A binder has to persuade a protein surface to give up its water. Burying nonpolar side chains helps pay for this, but any polar group buried with them needs a new partner. The site considered here, on a single-stranded DNA binding protein, mixes both kinds of group across helix, strand and loop, and the binder is a helical miniprotein of 81 residues.

Target sequence: MPDVPIGFTGTRKGLTPQQQDWLRATVAFGGDFHHGACVGADEMLHFYAKEAGCAIIVHPPINARLRMSYDPYATWMPAKDYLARDRDIVDSSKMLIACPDGPERAQSGTWYTVRYAIKSGVPVTICYPNGSVDHA

Starting binder sequence: GLMELFEELLEFAYRNGIISRDTKDFLLWMGRVFAENSSERRVRRAFVFLARFLAEKNPEKREELEEYARRIEEAPPEDER

In silico complex, binder last:
Amino acid sequence: MPDVPIGFTGTRKGLTPQQQDWLRATVAFGGDFHHGACVGADEMLHFYAKEAGCAIIVHPPINARLRMSYDPYATWMPAKDYLARDRDIVDSSKMLIACPDGPERAQSGTWYTVRYAIKSGVPVTICYPNGSVDHA
Amino acid sequence: GLMELFEELLEFAYRNGIISRDTKDFLLWMGRVFAENSSERRVRRAFVFLARFLAEKNPEKREELEEYARRIEEAPPEDER
């Protein structure tokens, strides 16, 4: 039976210990997790969600650079360009959770996805590198 | 019910500096979404897990946080006619 669909976006850098703790706690609720198949935060979310036994839906980019390896545990959607893939994640989700590498900036895929979610009326929660949490 | 116990847990954690106000608000919202959209068994498991996670990370309050976990785990089913 499907569970609550949760979209995820995050930095391609490593997550801080505070962001890791937050993400593990969030995944503990369960849910069907959607992510963009990038190295870094997406891989961490993927590992935690798989460890918890959650369904995972992967929205890969056409560009294979910095893309995580295929994992048959998850459902893999057809590949799309980065921004279309980011919109699909939001459009498939009841909420978006985000782990950026810092404050909002214009040239960031993570922040593009957050702004799209806000525009789309999808609730967003952001965990910053220091562990502080913001609702948008 | 489970949601009331969860709210008590989160208020305890907030008042003791374990979680920020923003984290409390987020977890309450998540809990309500899950309570409305998931089975009671899944919700109970999630709330128990969170209480035990907080206990692991906060040894000075471990006993109190584990007590919340036990109370949630042992709470009777909410569906009563």
């Amino acid at each position: 039976m499907p569970d609550v669909p949760i979209g995820f976006t995050g930095t391609r850098k490593g997550l801080t210990p505070q962001q890791q703790d937050w993400l593990r706690a969030t995944v503990a609720f369960g849910g069907d997790f959607h992510h963009g198949a990038c190295v870094g935060a997406d891989e961490m979310l993927h590992f935690y969600a798989k460890e918890a036994g959650c369904a995972i839906i992967v929205h890969p980019p056409i560009n294979a650079r910095l893309r995580m390896s295929y994992d048959p545990y998850a459902t893999w959607m057809p590949a799309k360009d980065y921004l279309a893939r980011d919109r699909d994640i939001v459009d498939s989700s009841k909420m978006l959770i985000a782990c950026p590498d810092g404050p909002e900036r214009a040239q960031s895929g993570t922040w593009y996805t957050v702004r799209y979610a806000i525009k789309s009326g999808v609730p967003v929660t952001i965990c910053y590198p220091n562990g502080s949490v913001d609702h948008a | 019910g489970l949601m009331e116990l969860f709210e008590e847990l989160l208020e305890f954690a907030y008042r003791n500096g374990i979680i920020s106000r923003d984290t409390k608000d987020f977890l309450l919202w998540m809990g309500r979404v899950f309570a409305e959209n998931s089975s009671e068994r899944r919700v109970r498991r999630a709330f128990v897990f969170l209480a035990r996670f907080l206990a692991e990370k906060n040894p000075e309050k471990r006993e109190e946080l584990e007590e919340y976990a036990r109370r949630i785990e042992e709470a009777p089913p909410e569906d009563e006619r």

Nothing here has been measured: all structures and effects on binding are a model's predictions. Each mutant is made from the baseline, the best design so far, and compared with it.

If F49W and K57N are made in the starting design, binding is predicted to be poorer. Both lie in helix 3, where one enlarges an aromatic ring and the other removes a positive charge. Neither design can be placed reliably on the target, so contacts offer no explanation. The mutations are dropped.

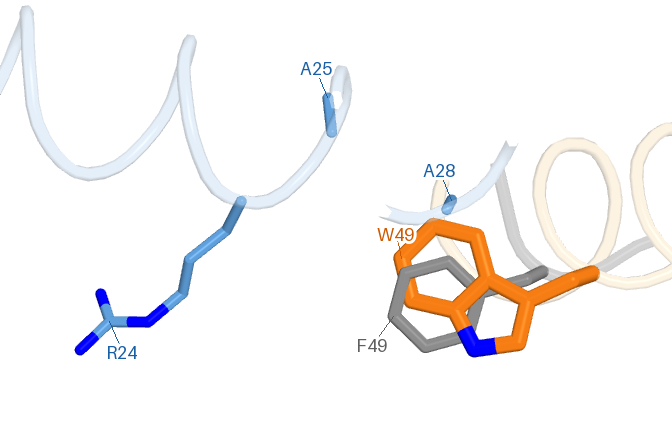
Binder mutation F49W, with the old side chain in gray, the new one in orange, and target Arg24, Ala25 and Ala28 in blue. Here and below, any dashes link polar atoms that lie close in one sampled model; the description keeps to bonds found in a majority of the models.

Next to the baseline, the A46Y/F53N mutant is expected to bind about equally well. Helix 3 gains a ring at one position and loses one at another, and the binding mode remains uncertain. The starting design stays.

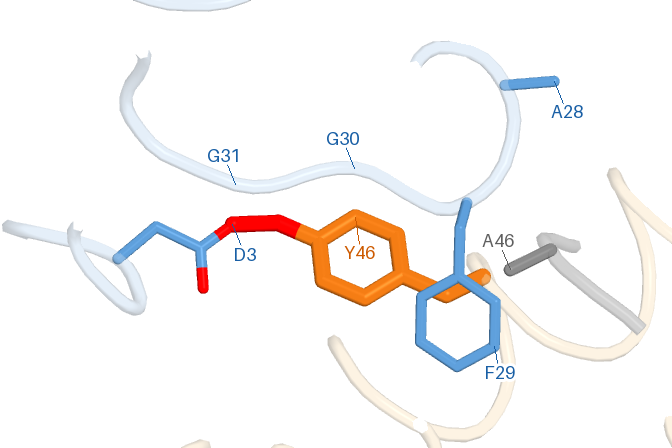
Binder mutation A46Y with target Asp3, Ala28, Phe29, Gly30 and Gly31.

Once R21E and F53L are made, the predicted interaction is much the same as the baseline's. Reversing a charge in helix 2 and replacing a ring with leucine in helix 3 still yield no dependable arrangement of the two proteins. Neither mutation is kept.

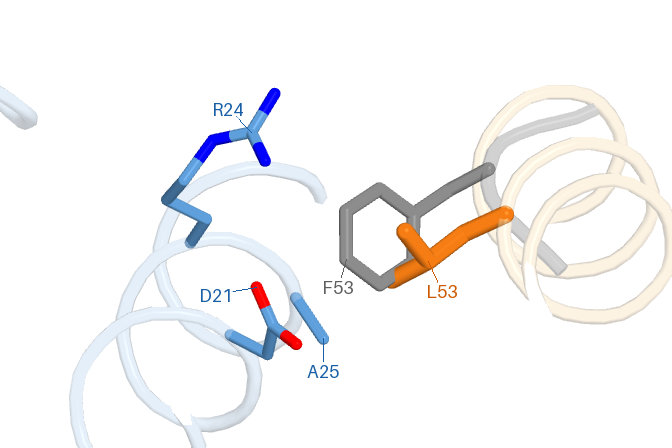
Binder mutation F53L with target Asp21, Arg24 and Ala25.

Relative to the baseline, F26Y with A46G makes the modelled interaction far stronger, and a defined complex emerges. Binder Tyr26, in helix 2, rests against target Trp22, Thr125 and Val133 and hydrogen bonds to target Thr26. Tyrosine suits such a mixed patch because it keeps the ring of phenylalanine and adds a polar tip. Binder Gly46, in helix 3, only grazes target Ala28 and Phe29, although losing a methyl group may let the helix approach more closely. The contributions cannot be separated, and both mutations enter the baseline.

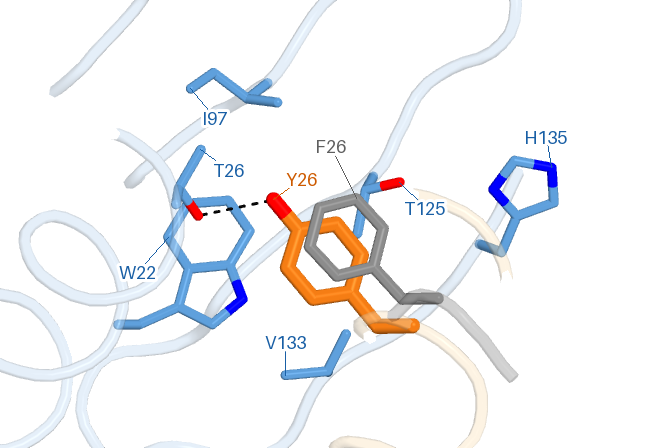
Binder mutation F26Y with target Trp22, Thr26, Ile97, Thr125, Val133 and His135.

Y26H with S39K is predicted to leave the binder holding the target far less tightly. Binder His26 keeps the hydrogen bond to target Thr26 and still meets target Trp22 and Thr125, but the smaller ring loses target Val133. Binder Phe53 also parts from target Asp21. Position 39, in a binder loop, makes no lasting contact as either serine or lysine. Reduced packing is a plausible cause, and the baseline stands.

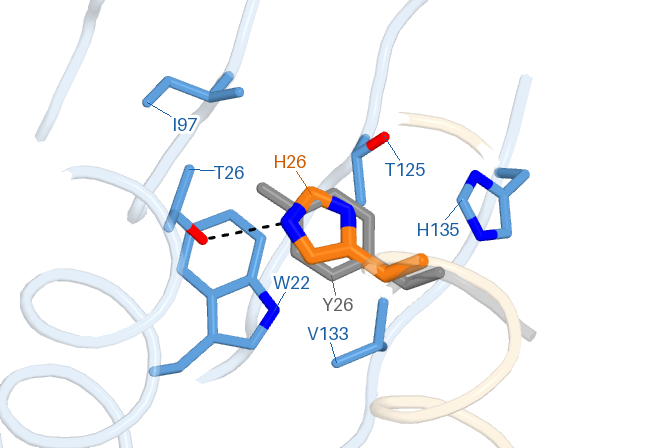
Binder mutation Y26H with target Trp22, Thr26, Thr125 and Val133.

For the L27F/S39K mutant, the computed result is a gain in affinity. In helix 2, binder Leu27 contacts only target Phe29, whereas phenylalanine covers target Ala25 too, plausibly burying more of the target helix's nonpolar face. Binder Lys39 brushes target Met1, while binder Arg42 loses its packing there and its hydrogen bonds to the backbone of target Met1 and Pro2. The pair is favored despite these losses and becomes part of the baseline.

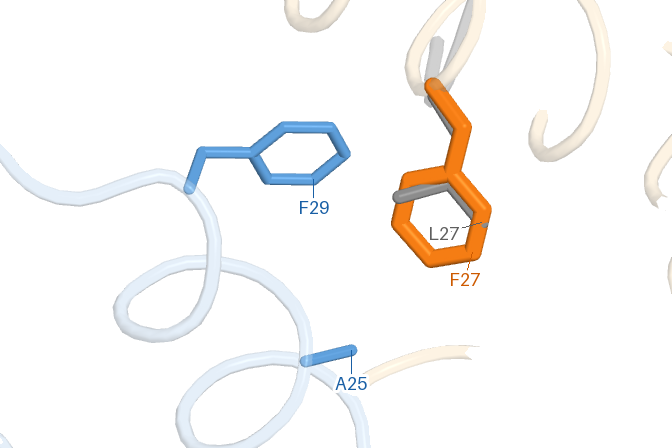
Binder mutation L27F with target Ala25 and Phe29.

If Y26H and N37A are made, binding is expected to be much poorer. Binder His26 retains the tyrosine's packing partners and adds a hydrogen bond to target Thr125. Further along helix 2, alanine gives up the faint contact of binder Asn37 with target Lys94. Helix 2 gains contacts elsewhere, but in helix 3 binder Leu50 leaves target Ala25 and Phe29, and binder Phe53 leaves target Arg24. The gains apparently fail to compensate, and neither mutation is kept.

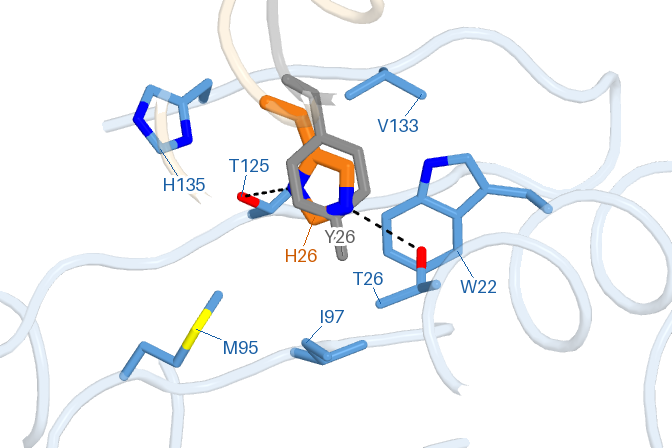
Binder mutation Y26H with target Trp22, Thr26, Met95 and Thr125.

Next to the baseline, the Y26H/F34H mutant is predicted to bind far worse. Binder Phe34, in helix 2, lies against target Val4, Ile6, Phe29, Gly30 and Gly31. Histidine there loses target Ile6 and Gly31 but hydrogen bonds to the backbone of target Phe29 and Gly30, and binder His26 again adds a bond to target Thr125. Such bonds replace ones already made to water, so they may bring little net benefit. The mutant is set aside.

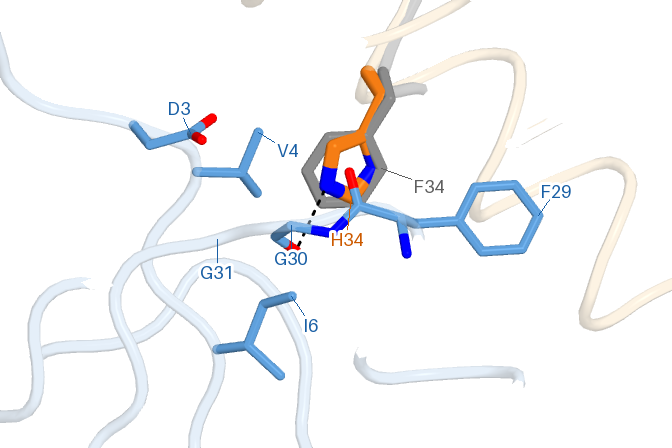
Binder mutation F34H with target Val4, Ile6, Phe29, Gly30 and Gly31.

Once F6Y and W29T are made, the modelled interaction is severely undermined. Binder Trp29 spreads its indole from helix 2 over target Met95, Pro123 and His135, whereas threonine scarcely reaches even the methionine. In helix 1, either ring at binder position 6 meets target Phe29. Losing the indole is the more visible explanation, though the added hydroxyl may also cost something. A new contact between binder Tyr26 and target Ile97 does not rescue the mutant, which is discarded.

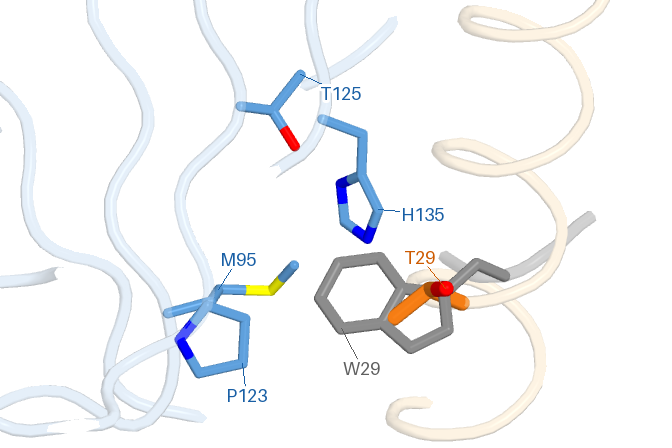
Binder mutation W29T with target Met95, Pro123, Thr125 and His135.

Relative to the baseline, F6Q with M30I makes the predicted interaction far weaker. The polar glutamine loses the contact of binder Phe6 with target Phe29, while isoleucine in helix 2 keeps the methionine's partners, target Phe29 and Met95. Binder Leu50 comes away from target Ala25 and Phe29, and binder Ser38 loses its hydrogen bond to target Asp3, although its neighbors gain contacts. Uncovering target Phe29 may account for much of the loss. The baseline is unchanged.

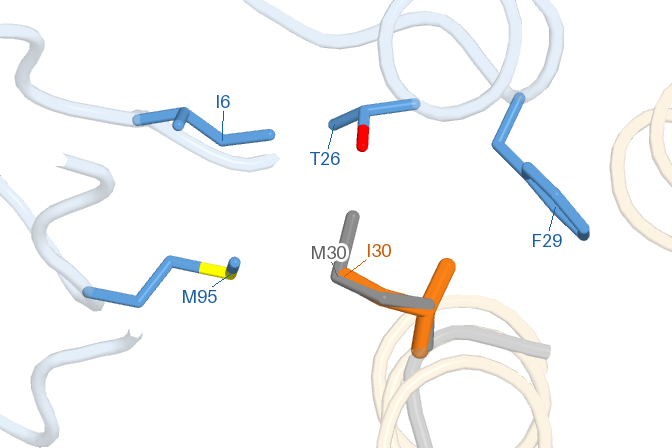
Binder mutation M30I with target Ile6, Thr26, Phe29 and Met95.

Together, F6Y, Y26H and V43A are expected to leave the binder attached far less tightly. Binder Tyr6 and His26 keep their predecessors' partners, and position 43 in helix 3 has no persistent target contact before or after. Binder Met30 gains target Thr26 as binder Leu50 loses target Ala25. These small shifts do not explain so large a decline. None of the mutations is retained.

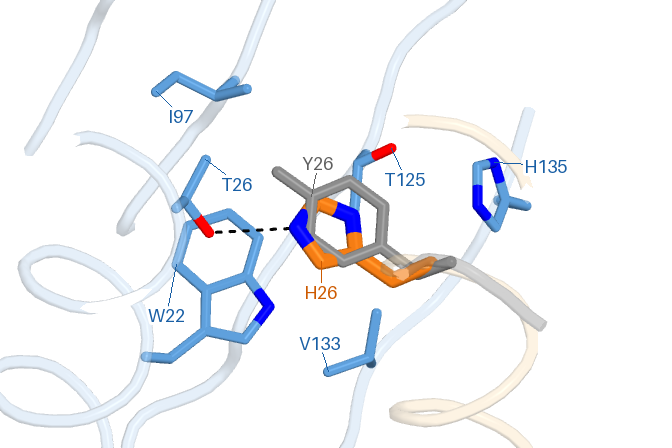
Binder mutation Y26H with target Trp22, Thr26, Ile97 and Thr125.

For the T23V/F34H/F49E mutant, the prediction is a gain in affinity. In helix 2, exchanging threonine's hydroxyl for a methyl group turns a glancing contact with target Val133 into nonpolar packing. Binder His34 keeps target Val4, Phe29 and Gly30 but loses target Ile6 and Gly31, and binder Glu49 only skims target Ala28, on which the phenylalanine rests. Elsewhere, binder Val33 settles against target Met95, and binder Arg42 against target Asp3. No single mutation can take the credit, but histidine is evidently tolerable at binder position 34 in this setting. All three join the baseline.

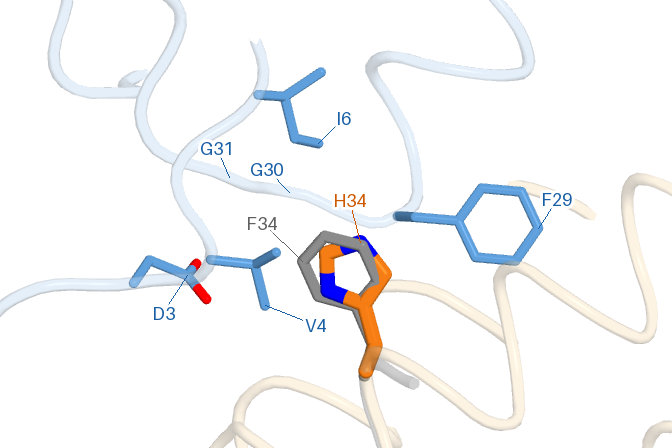
Binder mutation F34H with target Asp3, Val4, Ile6, Phe29 and Gly30.

If Y26H, R42K and F53M are made, predicted binding is much poorer. Binder His26 gains a hydrogen bond to target Trp22 but loses target Val133. In helix 3, lysine preserves the salt bridge of binder Arg42 to target Asp3, but neither its packing there nor its hydrogen bond to the backbone of target Met1. Binder Met53 keeps target Arg24 and Ala25 and loses target Asp21. Each replacement does only part of the original's job, and the baseline stays.

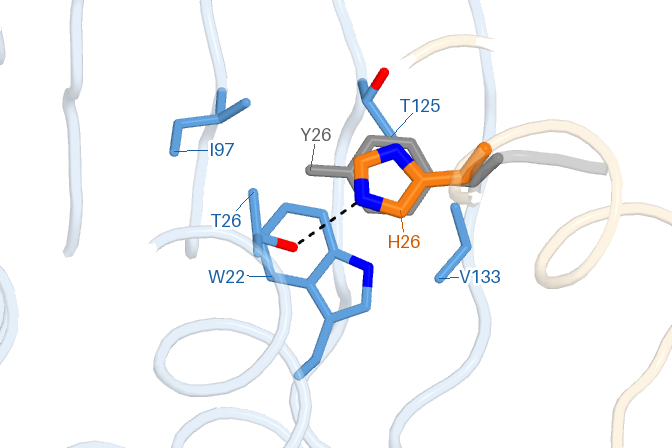
Binder mutation Y26H with target Trp22, Thr26, Ile97, Thr125 and Val133.

Next to the baseline, the F6R/K57H mutant is computed to bind far worse, and its position on the target becomes uncertain. In the baseline, binder Phe6 lies on target Phe29, and binder Lys57 forms a salt bridge with target Asp21, albeit near the like charge of target Arg24. Putting a charge into a nonpolar contact and removing a salt bridge could each do harm. Both mutations are dropped.

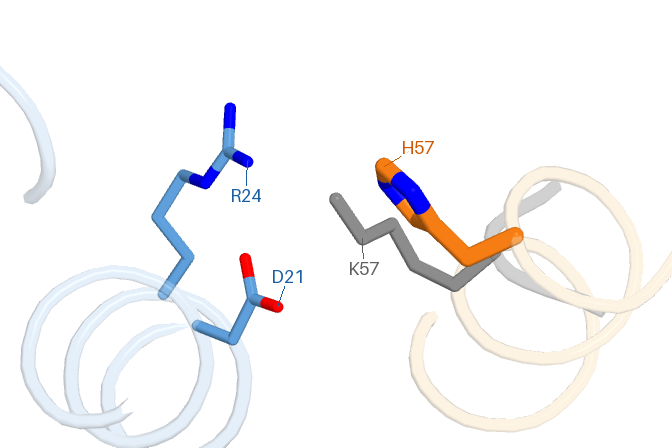
Binder mutation K57H, laid onto the baseline's pose, with target Asp21 and Arg24.

Once Y26H, R32E and Y68F are made, the interaction is predicted to weaken. Binder His26 trades target Val133 for target His135 and adds a hydrogen bond to target Trp22, while binder Val33 loses target Met95. Binder positions 32, in helix 2, and 68, in helix 4, have no regular target contact in either form. The baseline is kept. Y26H is never tested alone, but every mutant carrying it falls behind, which suggests that this patch prefers the larger, less polar ring of tyrosine.

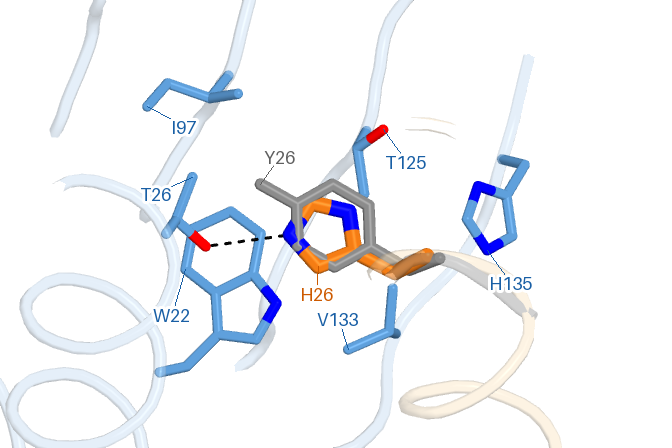
Binder mutation Y26H with target Trp22, Thr26, Thr125, Val133 and His135.

Relative to the baseline, V43A with F47M makes the modelled interaction far weaker. In helix 3, binder Met47 still touches target Phe29, though without an aromatic ring, and position 43 still has no lasting target contact. Over in helix 2, binder Tyr26 loses target Val133 and binder Val33 loses target Met95. The mutations may therefore disturb how the binder's helices support one another, and they are not kept.

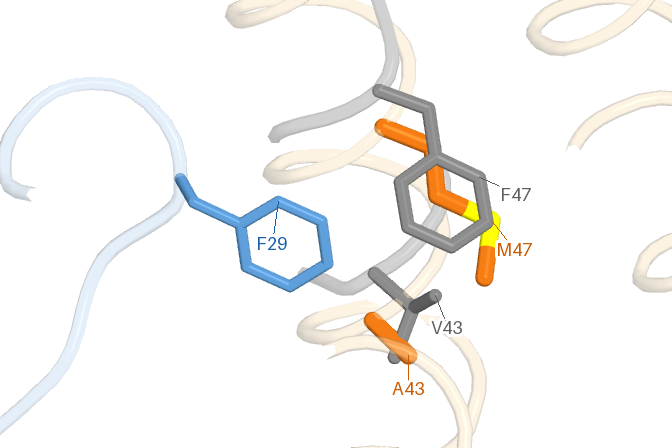
Binder mutations F47M and V43A with target Phe29.

The best design overall is thus the T23V/F34H/F49E mutant, which also inherits F26Y, L27F, S39K and A46G. It is predicted to bind far better than the starting design, through a confidently modelled interface.

Final binder sequence: GLMELFEELLEFAYRNGIISRDVKDYFLWMGRVHAENSKERRVRRGFVELARFLAEKNPEKREELEEYARRIEEAPPEDER

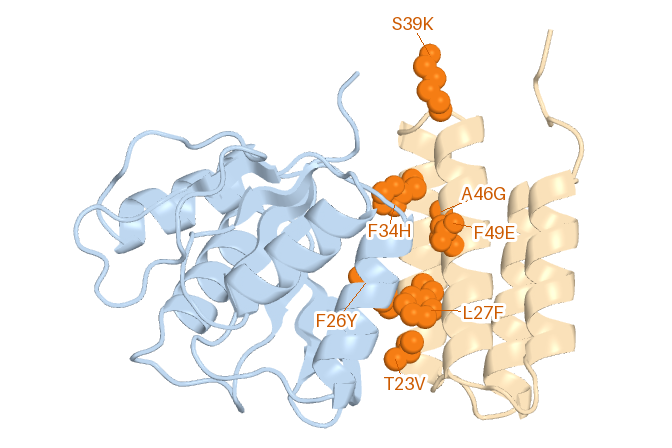
The whole final complex, with the target in pale blue, the binder in pale orange, and side chains that differ from the start as orange spheres.

The predictions favor a binder that surrounds target Phe29 with large nonpolar side chains, here binder Phe6, Phe27, Met30, Phe47 and Leu50. Helix 2 carries much of the remaining interface. It is well served by tyrosine at position 26, which packs against target Trp22 while hydrogen bonding to target Thr26, by a broad aromatic ring at 29, and by compact nonpolar residues at 23 and 33, facing target Val133 and Met95. In helix 3, the favored design has glycine at 46 and a phenylalanine at 53 lying along the target helix.

Polar residues fit around this core: binder Ser38 and Arg42 engage target Asp3, binder Lys57 pairs with target Asp21, and binder His34 and Glu49 are accommodated. The changes to avoid, with the caution that each is seen only in combination, are histidine at binder position 26, more polar or charged residues at 6, and smaller side chains at 29, 43 and 47. On this surface, the predictions favor preserving nonpolar packing over collecting extra hydrogen bonds.